Our target is flavodoxin.

Target sequence: MQPTGLFYGSSTGNTATAARDIAQALGNVTLHDIAETSADTLLSYSNIILGASTWGFGELQDDWQQFLPGMAELDLAGKTVALFGLGDQYSYSDVFLDAMGTIHDTVVACGATVVGAWPTDGYEFEASSAVKNGSFAGLALDADNQNDMTPQRIQQWTAQLTTMFR

Starting minibinder: QEPSRRFLRQERQKELAIPLAEAVARELGIRLDIRNKGFREVLKVARRIVHGRYEYLIEHGIIPQ

A model of the two together, with the target as the first chain:
Amino acid sequence: MQPTGLFYGSSTGNTATAARDIAQALGNVTLHDIAETSADTLLSYSNIILGASTWGFGELQDDWQQFLPGMAELDLAGKTVALFGLGDQYSYSDVFLDAMGTIHDTVVACGATVVGAWPTDGYEFEASSAVKNGSFAGLALDADNQNDMTPQRIQQWTAQLTTMFR
Amino acid sequence: QEPSRRFLRQERQKELAIPLAEAVARELGIRLDIRNKGFREVLKVARRIVHGRYEYLIEHGIIPQ
Repeated sequence: MQPTGLFYGSSTGNTATAARDIAQALGNVTLHDIAETSADTLLSYSNIILGASTWGFGELQDDWQQFLPGMAELDLAGKTVALFGLGDQYSYSDVFLDAMGTIHDTVVACGATVVGAWPTDGYEFEASSAVKNGSFAGLALDADNQNDMTPQRIQQWTAQLTTMFR
Repeated sequence: QEPSRRFLRQERQKELAIPLAEAVARELGIRLDIRNKGFREVLKVARRIVHGRYEYLIEHGIIPQ
């Protein structure tokens, strides 16, 4: 498997922790905090992981709001992208993982191939823009309500990525 | 890494919205259970009320951004 760049935006805690746990489980991953990273750095990788939490009423985390415009200008043709998202399926049930949906749409518009879709089984939510063709566009994590399931979800998802990444 | 003011404010708004939703749900006879869909509808409204109050206070300089 070629080297993977993982790019995450986290105000604290849960997204950064998930990023580190994913990187450890997958192996050969370089972590990039997007607050301190140029969007052009994505072009250095054939395999890319993007991680974000959903904020407010379906909005991107602050660093992602600043990073996304630069990323949206890139040509990501030939890149393989996997996504993970953190959300609260009960308290924010109407916007569950919407930031991941926005990031998905952006990288698809840039020409990337998105892999690592994840079943909606086991989640309870009213609406999510991260659902594409009946599945989440990437790994769905809920540290607020289902954090005990996070290790096994990461392990299963990263095992699948080894067959999908270059 | 230090959380942004926006993140901390959102967490606090969620913490305030839950008791508000419980008070309203109790009045309406809705089960006080986050897994109950009726309760989640009340909570959705409560979140918007709390958020709107914070935005008003910030806009009028009563609390900082």

Nobody measured binding here: every structure and effect you will hear about is a computed prediction.

## Trial 1

With K14→L in the binder's first helix, predicted binding rose. The lysine had formed a salt bridge with target D88 and rested against Y92. Leucine gave up the bridge but lay against both S91 and Y92 of the target, which suggests that a snug nonpolar fit was worth more here than the charge. This replacement was carried forward.

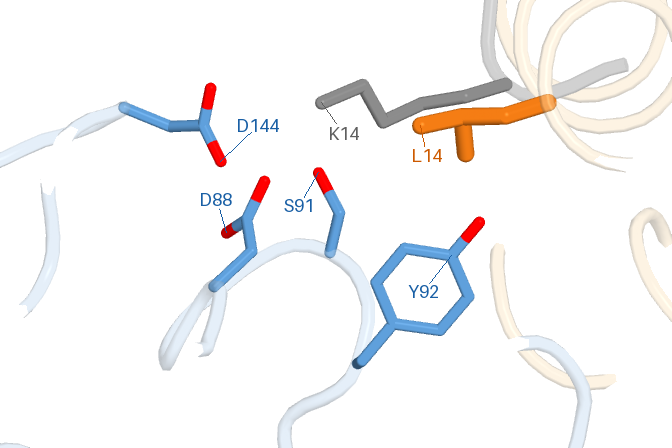
K14→L, with the old side chain in gray, the new one in orange, and target D88, S91, Y92 and D144 in blue. In every panel, a dashed line is a polar contact in that particular model; only those that persist from model to model count as bonds in the text.

## Trial 2

L14→F/R35→L/R48→K made predicted binding far weaker, and the set was dropped. The binder could no longer be placed reliably, so we have only the old contacts to go on. Its L14 had touched target S91 and Y92, its R35 target Y90, and its R48 target F57 and D94. Disturbing any of those could have been responsible.

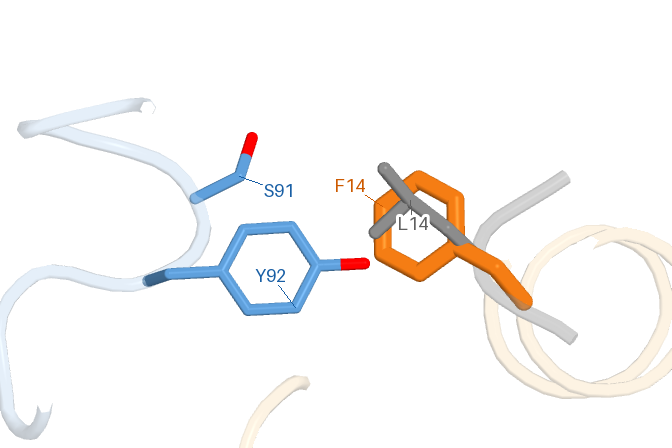
L14→F beside target S91 and Y92.

## Trial 3

Taken together, R6→Q/E11→L/L14→S/R35→I appeared to disfavor binding strongly in the prediction. Again, no dependable complex emerged. Glutamine could not keep the salt bridges from binder R6 to target E59 and D62, and serine offered target Y92 much less surface than leucine. Both were plausible costs, though we cannot separate them from the other replacements. None was kept.

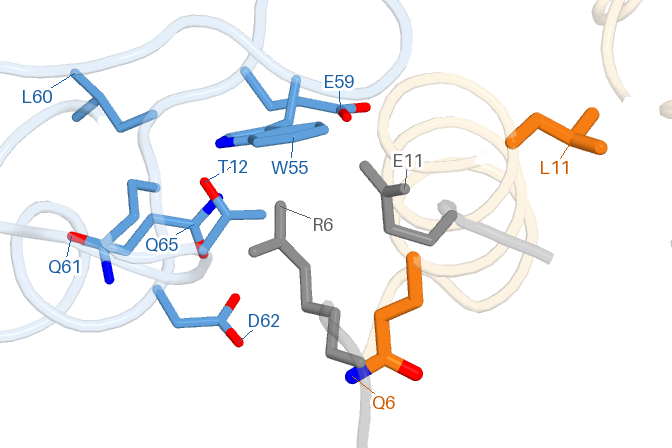
R6→Q/E11→L, laid onto the earlier design's pose, near target W55, E59 and D62.

## Trial 4

Next came R35→K, and the computed verdict was strongly destabilizing for binding. The arginine, in a binder loop, had leaned on target Y90. Lysine preserved the charge, yet the binder found no convincing position. Perhaps this version of the interface depended on arginine's broad, flat end meeting the ring, but the contacts did not establish that. The arginine stayed.

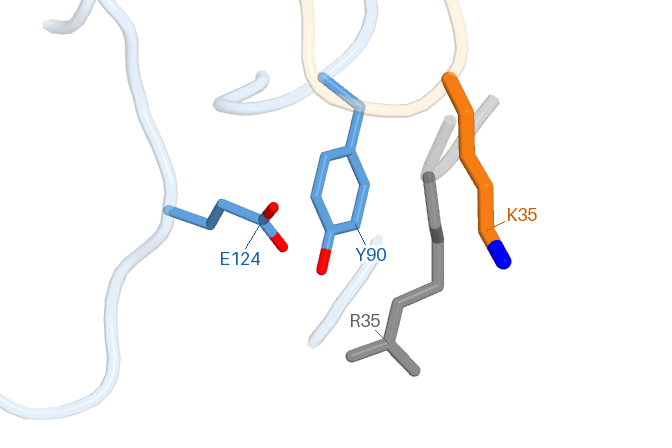
R35→K, superimposed on the earlier pose, with target Y90 and E124.

## Trial 5

When E2→R/F7→E/G38→R/R48→Y was modeled, the complex was stabilized, and this became the best design so far. Binder R2 made a backbone-to-backbone hydrogen bond with target S11. Binder E7 kept the phenylalanine's contact with target W55 and added hydrogen bonds to S11 and the backbone of D62, despite sitting near that aspartate's negative charge.

In the second helix, binder Y48 still touched target F57 but lacked the old bridge to D94, while binder R38 made no lasting contact. The new hydrogen bonds may have helped, but no single replacement can claim the gain.

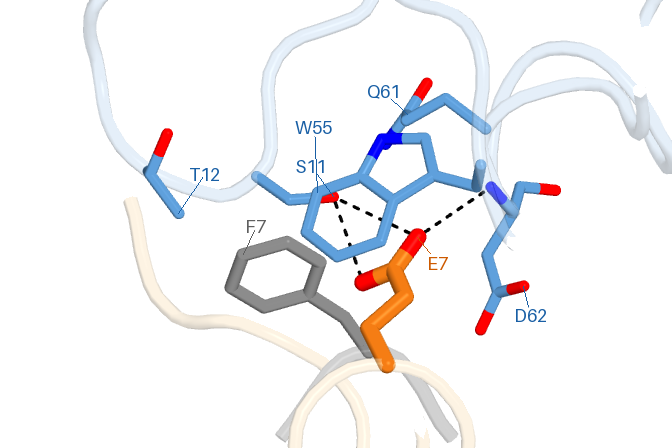
F7→E among target S11, T12, W55 and D62.

## Trial 6

The binder carrying K37→Y was predicted to fall far short of the best design so far. Its K37 had formed a salt bridge with target E126. Tyrosine had no positive charge to offer, and the binder's placement became uncertain. The lost attraction or the bulky ring might explain that, and the lysine was retained.

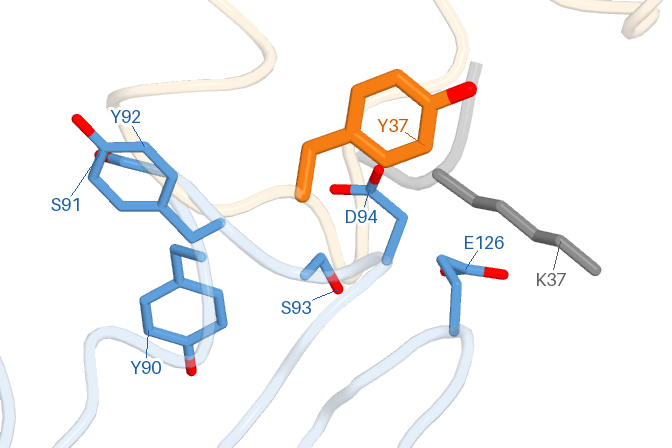
K37→Y, laid onto the earlier pose, near target Y90, S93, D94 and E126.

## Trial 7

Given Q10→L/Q13→E/V45→P, predicted binding went up, and all three were kept. Binder Q10 had hydrogen-bonded to target E59 and the backbone of G56. Leucine instead nestled against target W55 and G56, and covering that tryptophan is a reasonable guess at the benefit. But the other two came along: binder E13 only grazed target F57, and binder P45 had no consistent partner. Elsewhere, the bridge to target E126 passed from binder K37 to K44.

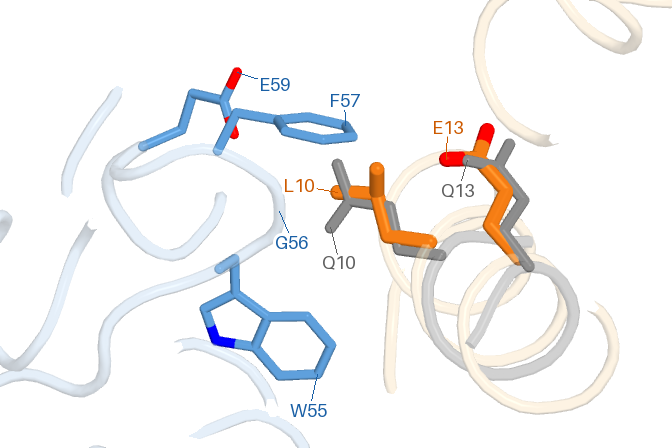
Q10→L/Q13→E with target W55, G56, F57 and E59.

## Trial 8

P3→L/R31→P made modeled binding stronger, and the pair was carried forward. Binder P3 had touched only target S11, whereas leucine also reached T12 and W55. Binder position 31 stayed off the interface, and the bridge from binder K44 to target E126 disappeared. More nonpolar cover around the tryptophan could explain the gain, although the new proline might also have stiffened its loop.

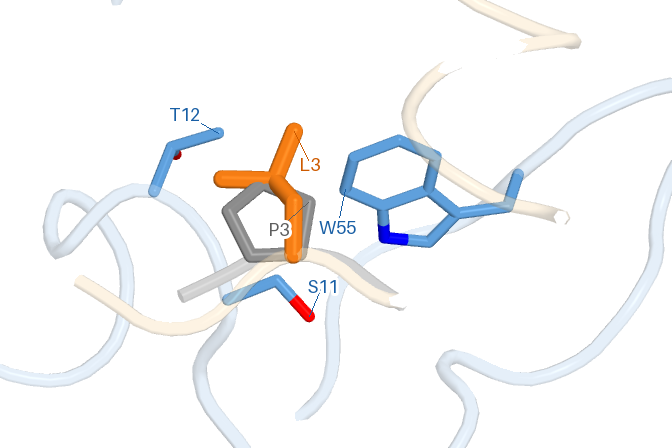
P3→L beside target S11, T12 and W55.

## Trial 9

As a pair, E41→K/I58→V appeared to disfavor binding in the model and was set aside. You might expect a lysine to suit this acidic target, but binder K41 merely brushed target E126. Binder position 58 had no regular contact before or after. Meanwhile, binder E11 lost touch with target W55, a distant effect that the local contacts did not explain.

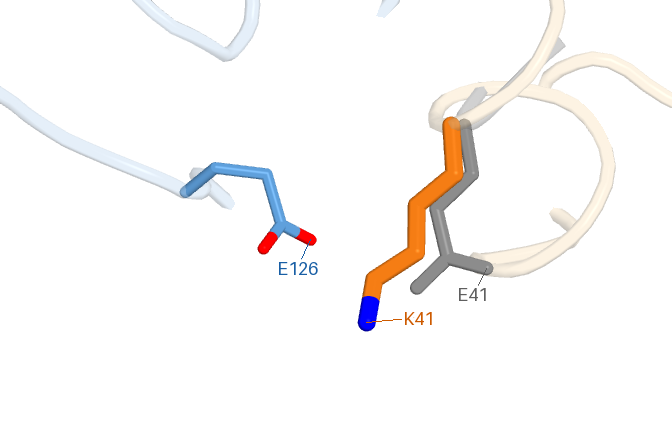
E41→K near target E126.

## Trial 10

For E11→A, the predicted verdict was destabilizing for binding. Binder E11 had lain against target W55, and alanine lost that contact. We tend to think of glutamate as just a charge, but it also has methylene groups that can rest on a ring. Its reach seemed to matter here, and it stayed.

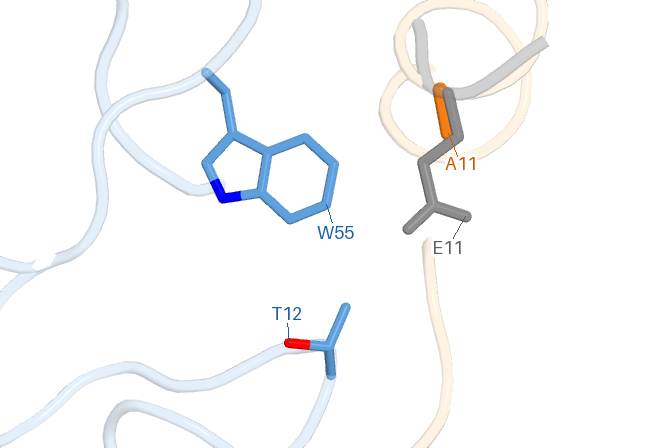
E11→A with target T12 and W55.

## Trial 11

When I34→N/K44→N was modeled, the complex was severely destabilized. Binder I34 had fitted against target Y90 and S91, and binder K44 against target D94. The asparagines removed a hydrophobic side chain beside a ring and a positive one beside an acid. With no trustworthy structure to inspect, either loss remained a candidate, and both replacements were discarded.

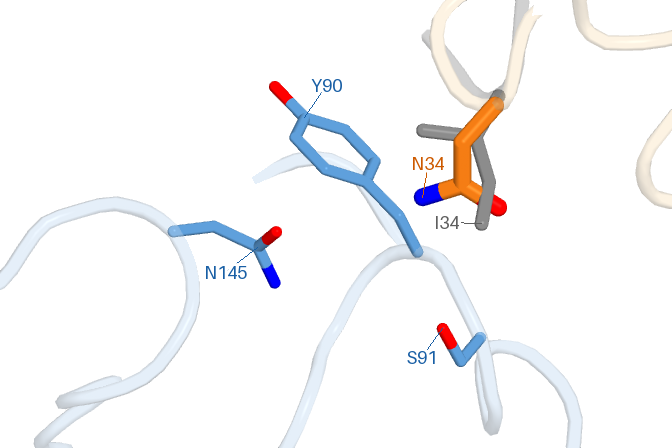
I34→N, overlaid on the earlier pose, with target Y90, S91 and N145.

## Trial 12

Here the binder carried Q1→M/I34→R/R40→T/R47→L, and in predicted binding it greatly underperformed the best design so far. Binder R47 had touched target F57 and Y92 while forming a salt bridge with D94; leucine kept only Y92. Binder T40 lost the bridge to target E124, binder M1 lost a hydrogen bond to target T12, and binder R34 traded its packing for a hydrogen bond to target S91. The missing bridges probably hurt, though neither was tested alone. Nothing was kept.

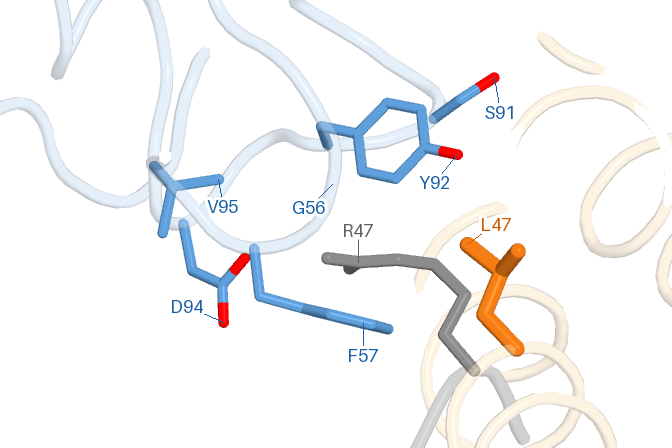
R47→L amid target F57, Y92 and D94.

## Trial 13

With S4→A/L14→I/R35→K, predicted binding dropped, and the set was left behind. Binder A4 still touched target D62 but lacked the hydroxyl that had hydrogen-bonded to it. Binder I14 and K35 kept their predecessors' partners. The hydrogen bond was therefore the most visible loss, although isoleucine's different branching could also have mattered.

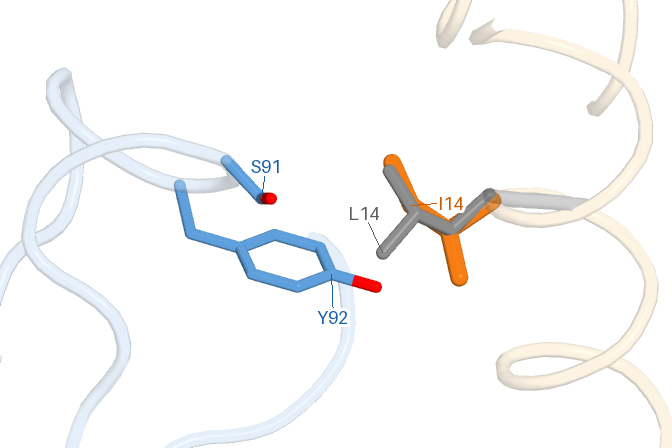
L14→I against target S91 and Y92.

## Trial 14

L3→V/L10→D made computed binding weaker. Both binder positions lost contact with target W55. The shorter valine reached only target S11 and T12, while the aspartate gained a hydrogen bond to the backbone of target G56 but brought negative charge close to E59. Uncovering the tryptophan and adding repulsion probably outweighed that bond, and both leucines stayed.

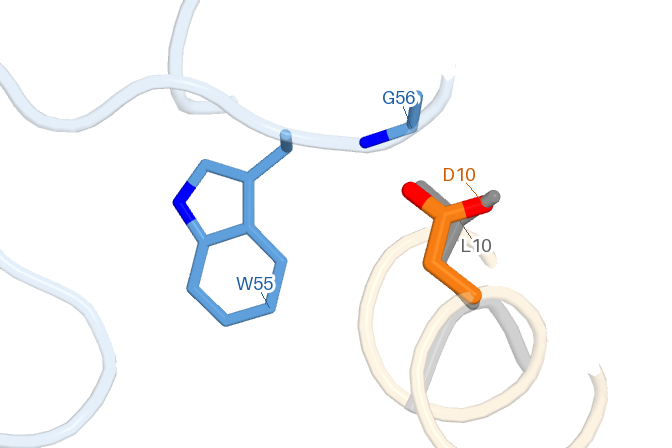
L10→D beside target W55 and G56.

## Trial 15

Taken on its own, R35→K now appeared binding-neutral in the prediction, and it was not adopted. Lysine kept the contact with target Y90, and binder K37 and R40 gained bridges to target E126. Remember that this same replacement was very costly in trial 4; the replacements accepted since then may have made the interface more tolerant. The result also pointed to S4→A or L14→I as the likelier problem in trial 13.

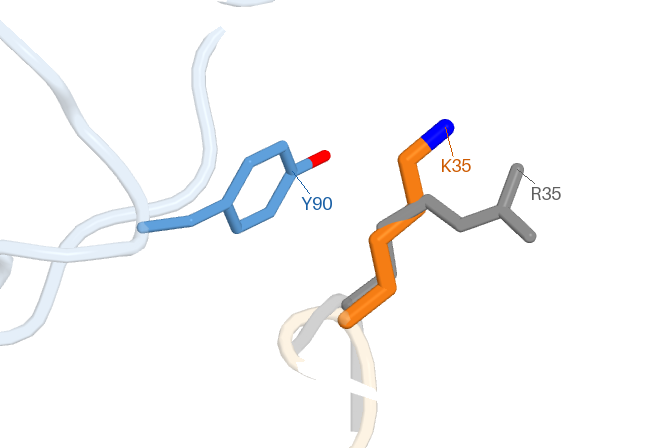
R35→K next to target Y90.

## Trial 16

Then came I18→K, and the computed verdict was neutral for binding. The isoleucine, in the binder's first helix, had no persistent contact, and lysine only skimmed target S91. The position probably lay too far toward the edge for the charge to help, and isoleucine remained.

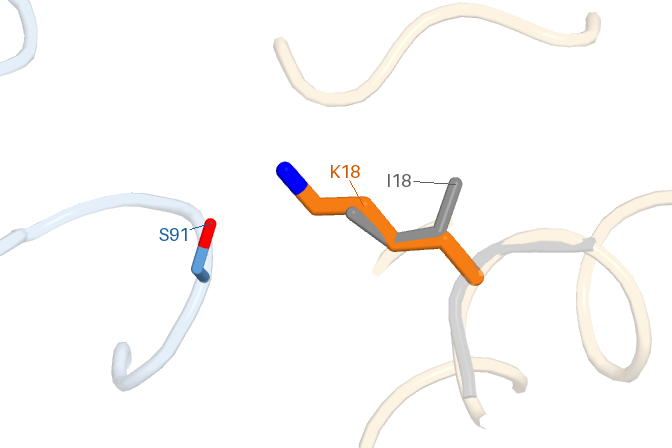
I18→K near target S91.

## Trial 17

When R2→L/E11→V/I34→A/R35→S was modeled, the complex was greatly destabilized, and the set was rejected. No reliable arrangement was found. Binder I34 and R35 had both covered target Y90, so shrinking them together may have stripped that patch. The contacts from binder R2 to target S11 and from binder E11 to target W55 could have suffered too.

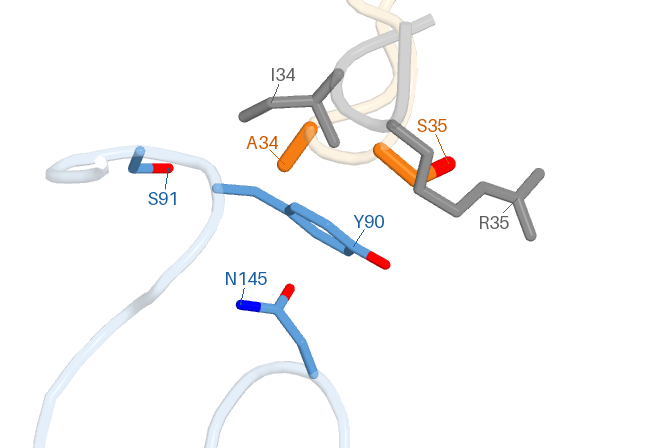
I34→A/R35→S with target Y90, S91 and N145.

## What this target wants

The best design overall came from trial 8 and was predicted to bind far better than the starting one. It carried E2→R/P3→L/F7→E/Q10→L/Q13→E/K14→L/R31→P/G38→R/V45→P/R48→Y.

Final sequence: QRLSRRELRLERELELAIPLAEAVARELGIPLDIRNKRFREVLKPARYIVHGRYEYLIEHGIIPQ

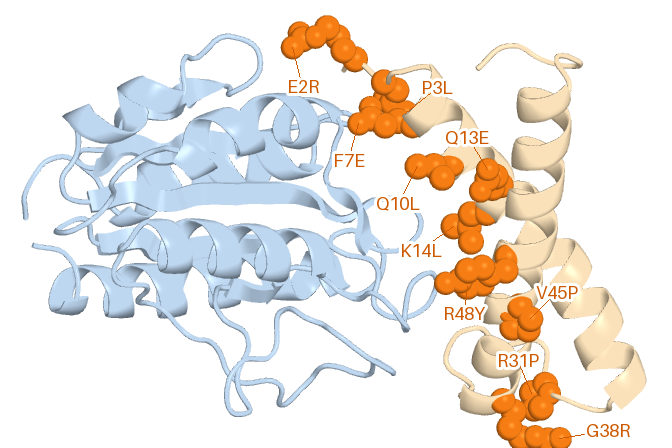
The final complex, with flavodoxin in pale blue, the binder in pale orange, and side chains that differ from the start as orange spheres.

So what should you take home? First, the predictions favored covering the target's aromatic residues. That meant leucines at binder positions 3 and 10, with a side chain as long as glutamate at 11, around target W55. It also meant binder L14 on target Y92, binder I34 and a long basic residue at 35 on target Y90, and binder Y48 and H51 on target F57. At 35, arginine was the safer choice.

Second, the favored design met the target's acids with positive side chains: binder R6 at target D62, binder R40 at target E124, and binder K44 and R47 at target D94. Hydrogen bonds from binder positions 1, 2, 4 and 7 tied its N-terminal end to target S11, T12 and D62.

Finally, the predictions argued against shrinking the binder's hydrophobic contacts or making them polar, putting an acid at position 10, or removing the charges at 6, 37, 40, 44 and 47, although much of that evidence came from grouped replacements. Extra lysines at the fringe, at 18 and 41, brought no predicted gain.